Scientist: The target, an extensin family protein from Sphingosinicellaceae, is: MKAWPLLLAAALAACGRPGPAPAPPPGRDPALKAYADLGRDPALCRAALERMGIRPTIVQGRAGPGGCGYGWAVSRQPAPPGNPRWLPDQPVTSCAVAAALTRWEQDVLQPAARRHLGEAVVAIRHFGGYGCRPISNRPGAQLSEHARANAVDIGSFRLASGRDITVLKHWSGNAAERAFLREIRNGACRHFGTTLSPDYDAPHADHLHVDQAARSQPFCR

The starting 65-residue minibinder is: MVYSEGYEEYLQYARFLELHGFEVEFRRDYMEARKDGKRYRFYYPDSYERLDRFLEKRGIPFYFI

A model of the two together, with the target as the first chain:
Amino acid sequence: MKAWPLLLAAALAACGRPGPAPAPPPGRDPALKAYADLGRDPALCRAALERMGIRPTIVQGRAGPGGCGYGWAVSRQPAPPGNPRWLPDQPVTSCAVAAALTRWEQDVLQPAARRHLGEAVVAIRHFGGYGCRPISNRPGAQLSEHARANAVDIGSFRLASGRDITVLKHWSGNAAERAFLREIRNGACRHFGTTLSPDYDAPHADHLHVDQAARSQPFCR
Amino acid sequence: MVYSEGYEEYLQYARFLELHGFEVEFRRDYMEARKDGKRYRFYYPDSYERLDRFLEKRGIPFYFI
Repeated sequence: MKAWPLLLAAALAACGRPGPAPAPPPGRDPALKAYADLGRDPALCRAALERMGIRPTIVQGRAGPGGCGYGWAVSRQPAPPGNPRWLPDQPVTSCAVAAALTRWEQDVLQPAARRHLGEAVVAIRHFGGYGCRPISNRPGAQLSEHARANAVDIGSFRLASGRDITVLKHWSGNAAERAFLREIRNGACRHFGTTLSPDYDAPHADHLHVDQAARSQPFCR
Repeated sequence: MVYSEGYEEYLQYARFLELHGFEVEFRRDYMEARKDGKRYRFYYPDSYERLDRFLEKRGIPFYFI
């Protein structure tokens, strides 16, 4: 015998409560929402980055063809002590990307480098942030998040000793190099809406792609 | 900024050029690619069509992700 008198108690509890607690916010990951919210206001963005040790420059917006552009962006110059500098220069990005990169550098990149490689990362070489070009020349091709300065492609890491760890060479490198690269890719998934790596496809064999595409849950490959 | 407007978009071109044996250097107003004793300059921001033809002529695959 299964007595189910609890159904009446549950129904009454539901009537007495506005919105049961488990109705999650519209599927949005809290960290992704927090980063995205910084994009509402340059002053909020500046304050948040300053609490992370960055003195950002607010970069004036631009418009490009086909829906490219941004209303404003940030540059993270100069990097604080302990954060790597970016080569050839800091990418211009959305605040959501800039804040996530800063947290990822501090909470993921540097700990992983010390743990697996025994030294800090002092520089990052990137392959670009803003780019106003469709993914292909085909009609109807979707613009990438790069078209809104909402993405960055990361190619290599320079260690304090002067050694370079490159995604292209070291994704299949020695055990420490593989562990470092997987850890920093996996950790990026906690900060970015999209993280793509050599595990995703051949076009990503030489870099990590990170972006702040609006997603309910991170997409990680 | 050390570099003139538009330089950042050329970083993807530099990526493919370097994968195919070019040495690439960014200057304030142009990207320079060097191979086999030859040098080629691509001024920001208006060299996209010339870069596309340069890569196509040499059979260098090129795509944005």

Where do they meet?

Colleague: The binder's first helix lies along target residues 125–133, reaching P88 and D206. Its C-terminal tail approaches target H146, P203 and H204. All structures and binding outcomes here are computed, not measured.

Scientist: Before I order Q12H with I65Y, do they hurt binding?

Colleague: No, they are predicted to help, giving a new incumbent. On helix 1, H12 gives up glutamine's hydrogen bond to target D153, but bonds to the F127 and G129 backbones and touches G128 and H146. In the tail, Y65 keeps only target H204 among isoleucine's partners. Neither mutation can take sole credit.

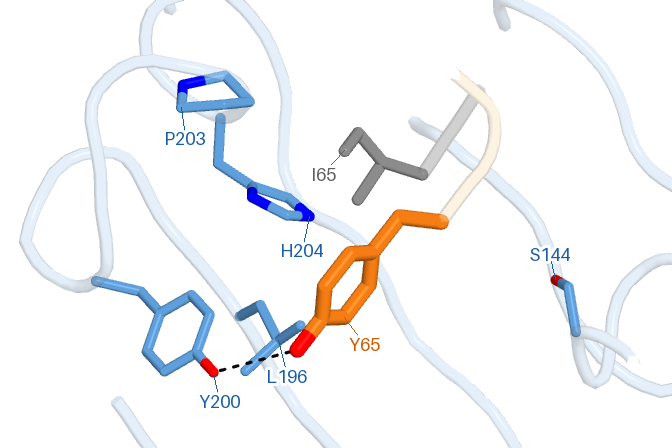
I65Y near target Y200, P203 and H204, with the old side chain gray, the new orange and target residues blue. Throughout, dashed lines are the polar contacts of just the one model drawn; the discussion ignores those that don't recur across predictions.

Scientist: Does V2K make a better or worse binder?

Colleague: Better, by prediction, so it is kept. Valine in the N-terminal loop has no stable partner, whereas lysine hydrogen-bonds to the target's P88 backbone and meets D89. A long, positive side chain plausibly suits that acidic spot.

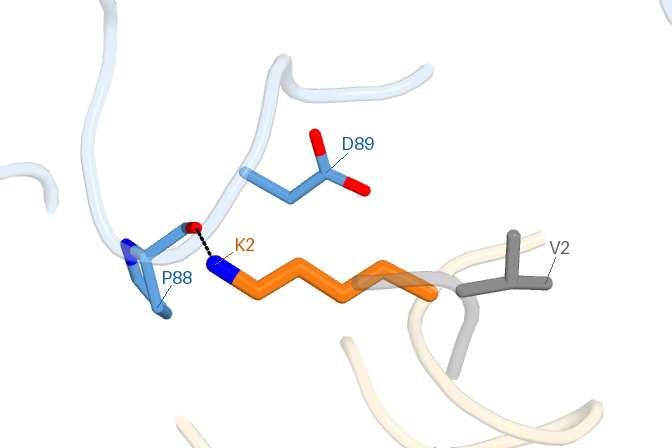
V2K beside target P88 and D89.

Scientist: How does binding shift with Y3L, E8Q and Y48E?

Colleague: Upward in the model, and all three carry forward. L3 keeps target P88 but loses D89. Q8 retains a backbone hydrogen bond to target V92 and leans against it, leaving G129. Position 48, on helix 2, has no steady contact either way. These contacts don't clearly explain the gain.

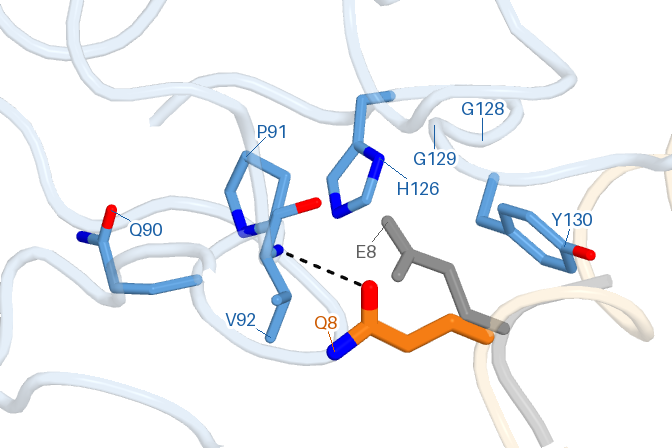
E8Q near target P91, V92 and G129.

Scientist: Is the E56K, Y65I design poorer than the incumbent?

Colleague: Yes, it is predicted to be far poorer. In the current incumbent, Y65 nestles among target I135, L196, Y200, H204 and H209. Isoleucine keeps only H204 and a backbone hydrogen bond to H209. Position 56 stays off the interface, so the missing ring is the likelier cause.

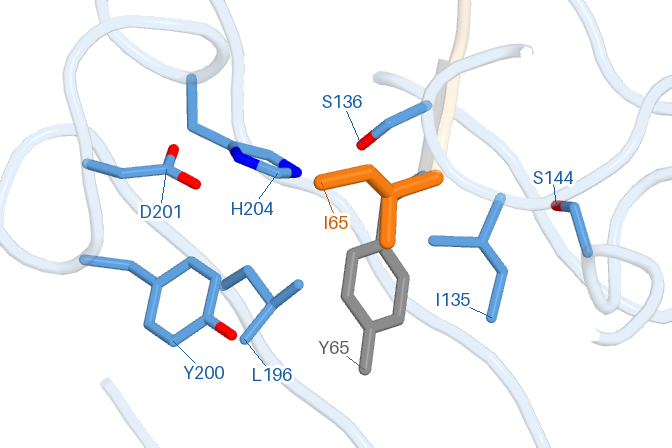
Y65I among target I135, L196, Y200 and H204.

Scientist: How does L19R with F64P rank?

Colleague: Far below the incumbent in predicted binding. On helix 1, R19 forms a salt bridge with target D206, which leucine only grazes. But F64 lies against target G131, R133, S144 and H146 and pairs backbones with S136, while proline touches just N137. Proline's missing backbone NH may disrupt the tail.

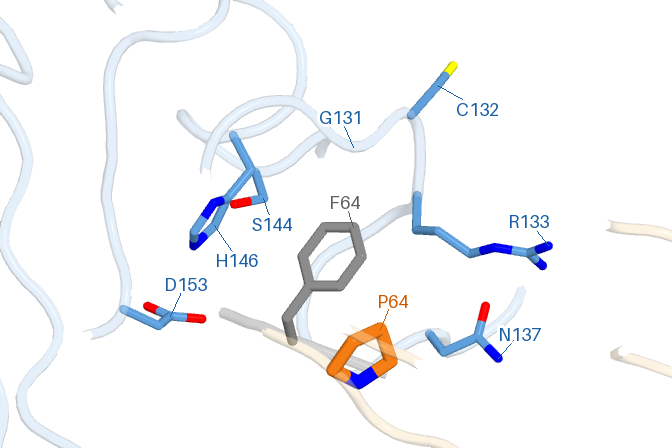
F64P near target R133, N137 and H146.

Scientist: Would Y7W with F64L hurt binding?

Colleague: Yes, predicted binding suffers. On helix 1, W7 adds target P88 but drops tyrosine's hydrogen bond to the Q90 backbone. L64 preserves the pairing with target S136 but loses S144. Either change could be responsible.

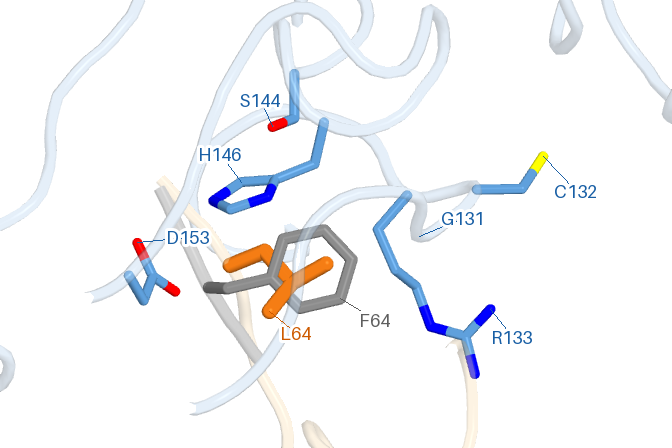
F64L near target R133, S144 and H146.

Scientist: Are Y7L, L11H and L19N together better or worse?

Colleague: Neither; the prediction is comparable, so the incumbent stays. L7 scarcely reaches target D89. On the same helix, H11 trades target F127 for H126 and hydrogen-bonds to D89, while N19 bonds to D206. Gains may offset losses.

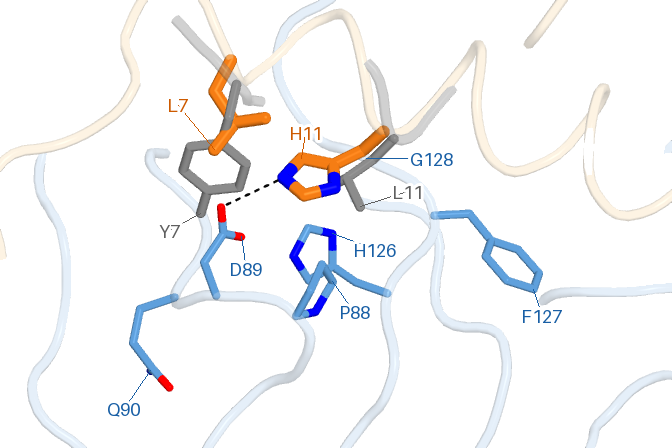
L11H and Y7L near target P88, D89 and H126.

Scientist: Does Y7W alone shift binding?

Colleague: Not appreciably in the model, and it isn't kept. Tryptophan spreads over target P88, D89, Q90 and H126, perhaps compensating for the lost hydrogen bond. That points to F64L as the liability in the earlier pair.

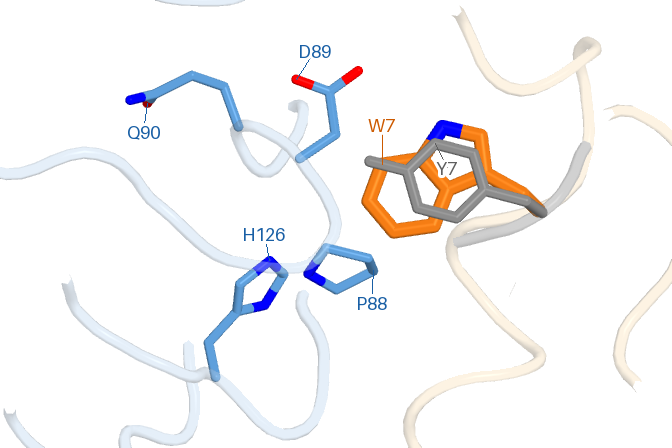
Y7W beside target P88, D89, Q90 and H126.

Scientist: Is the M1V, H12Y, Y65Q design a poorer binder?

Colleague: Yes, far poorer by prediction. V1 loses only a glancing contact. Y12 hydrogen-bonds to target G129 and H146 but releases F127, and Q65 retains only H204 from tyrosine's pocket. Either of those losses could matter.

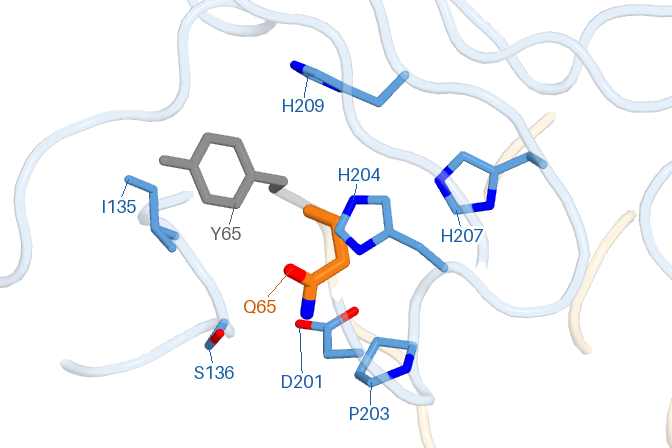
Y65Q near target I135, H204 and H209.

Scientist: Where does L11R with R15Q rank?

Colleague: Far below the incumbent, with no reliable binding arrangement predicted. L11 normally rests against target P88, F127 and G128, where arginine may be too bulky. Further along helix 1, R15 forms a salt bridge with target D206, which neutral glutamine cannot reproduce.

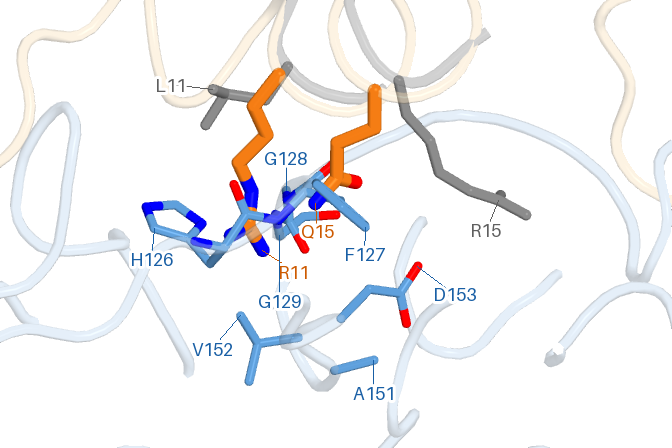
L11R and R15Q, overlaid on the earlier design's pose, near target F127 and G128.

Scientist: Before I order F62T, does it hurt binding?

Colleague: Yes, the predicted loss is large. In the tail, binder F62 lies against target R133, and its backbone hydrogen-bonds to N137. Threonine only brushes them. An aromatic face against arginine probably helps anchor the tail.

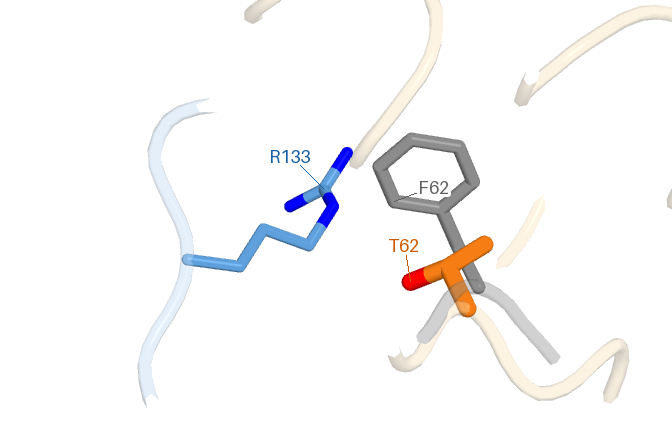
F62T beside target R133.

Scientist: Is E9D better or worse?

Colleague: About the same by prediction, so E9 stays. The shorter acid on helix 1 keeps the salt bridge to target R62 but loses Y130, suggesting that the Y130 contact is dispensable.

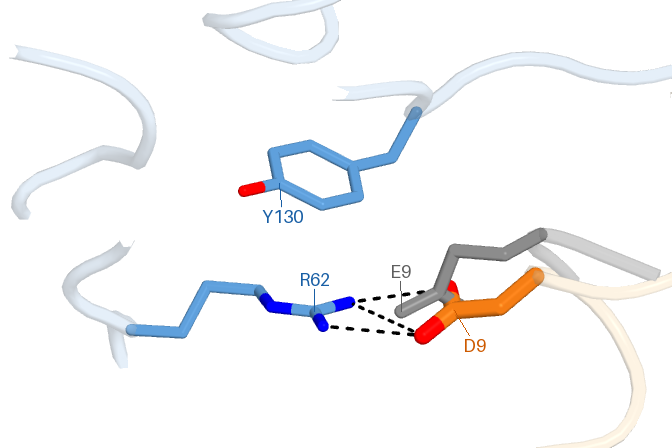
E9D near target R62 and Y130.

Scientist: How do E9I, H12L and Y63L shift binding?

Colleague: Sharply downward in the prediction, which finds no dependable complex. Isoleucine cannot pair with target R62, leucine lacks histidine's hydrogen-bonding ring, and Y63's ring, near target S136 and P203, is gone. Their effects can't be separated.

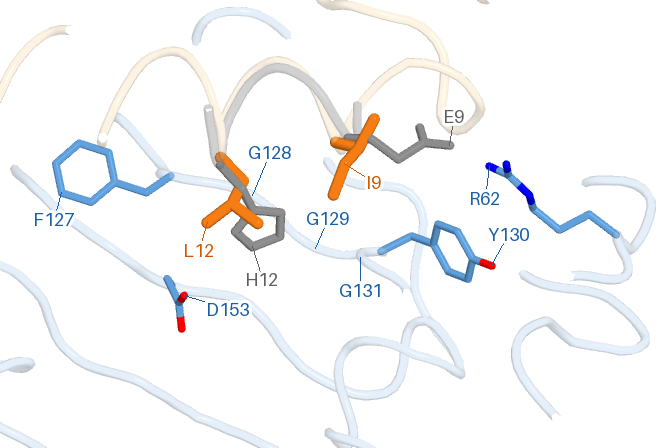
H12L and E9I, overlaid on the earlier design's pose, near target R62, F127 and G129.

Scientist: Is the R15W, F64T, Y65T design poorer?

Colleague: Yes, much poorer in the model, and its placement is uncertain. It removes the charge facing target D206 and both terminal rings, plausibly weakening helix and tail contacts together.

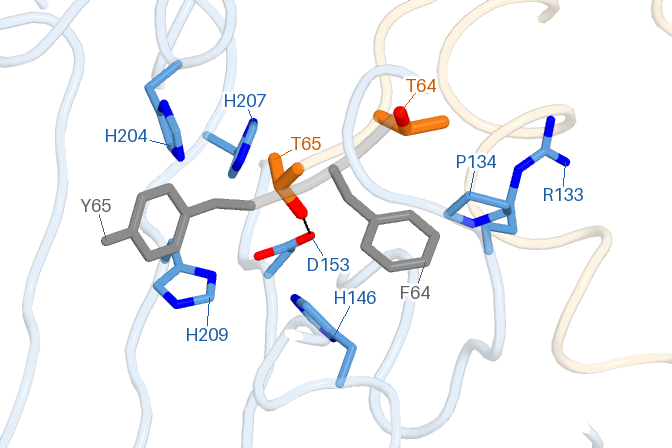
Y65T and F64T near target R133, H146 and H204.

Scientist: How do Y7R, F62Y and F64W rank together?

Colleague: Far below the incumbent, by prediction. R7 finds no steady partner, despite the acidic target D89 nearby. Binder Y62 leaves target R133 in favor of N137, and W64 loses S144. Simply keeping the tail aromatic doesn't appear sufficient, though R7 may share the blame.

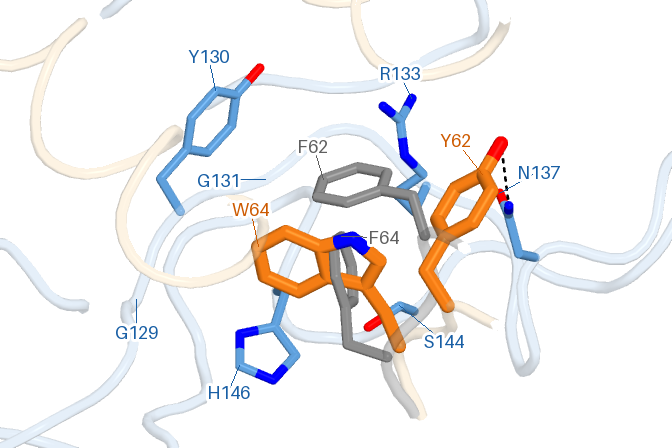
F64W and F62Y near target R133, N137 and S144.

Scientist: Would L11D with L19K hurt binding?

Colleague: Yes, predicted binding falls steeply, with no trustworthy docking. Aspartate would put a charge against target P88 and F127, which may be costly. L19 only skims target D206, making that mutation the less obvious suspect.

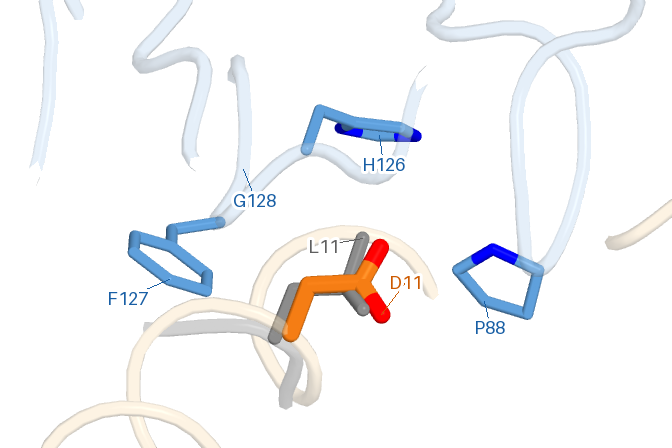
L11D, overlaid on the earlier design's pose, near target P88 and F127.

Scientist: Do L11A and A14S make a better or worse binder?

Colleague: Better, by prediction, and both are kept. A11 touches only target F127. On the same helix, S14 hydrogen-bonds to target R125, where alanine has no steady contact. Binder K2 gains a salt bridge to target D89, and Y7 a hydrogen bond to H126. Less bulk may let the helix settle, but neither mutation is isolated.

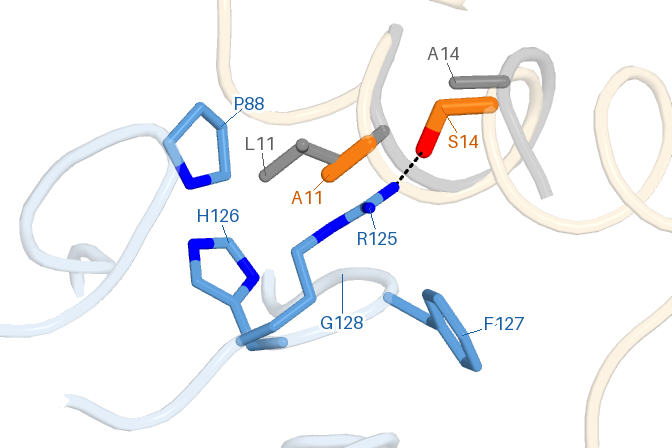
L11A and A14S near target R125, H126 and F127.

Scientist: Which design is best overall?

Colleague: That one, which is predicted to bind far better than the start, with a confidently modelled interface. It carries V2K, Y3L, E8Q, L11A, Q12H, A14S, Y48E and I65Y: MKLSEGYQEYAHYSRFLELHGFEVEFRRDYMEARKDGKRYRFYYPDSEERLDRFLEKRGIPFYFY

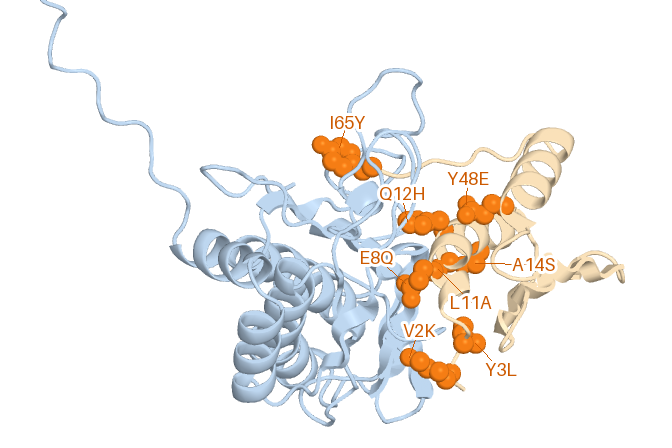
The final complex, with target pale blue, binder pale orange and side chains that differ from the start as orange spheres.

Scientist: What does this target want from a binder?

Colleague: The predictions favor an aromatic tail: binder F62 against target R133, F64 beside S144 and H146, and Y65 in the pocket around L196 and Y200. Every design changing these from the incumbent fares worse, although only F62T is tested alone.

They also favor complementary charges: binder K2 facing target D89, an acid at 9 facing R62, and R15 facing D206. Helix 1 does best with H12 bonding to the target backbone and small A11 alongside S14, while position 7 accepts tyrosine or tryptophan.

On evidence mostly from combined mutations, avoid charge at binder position 11, proline at 64, smaller replacements for the tail's rings, and the loss of H12 or R15.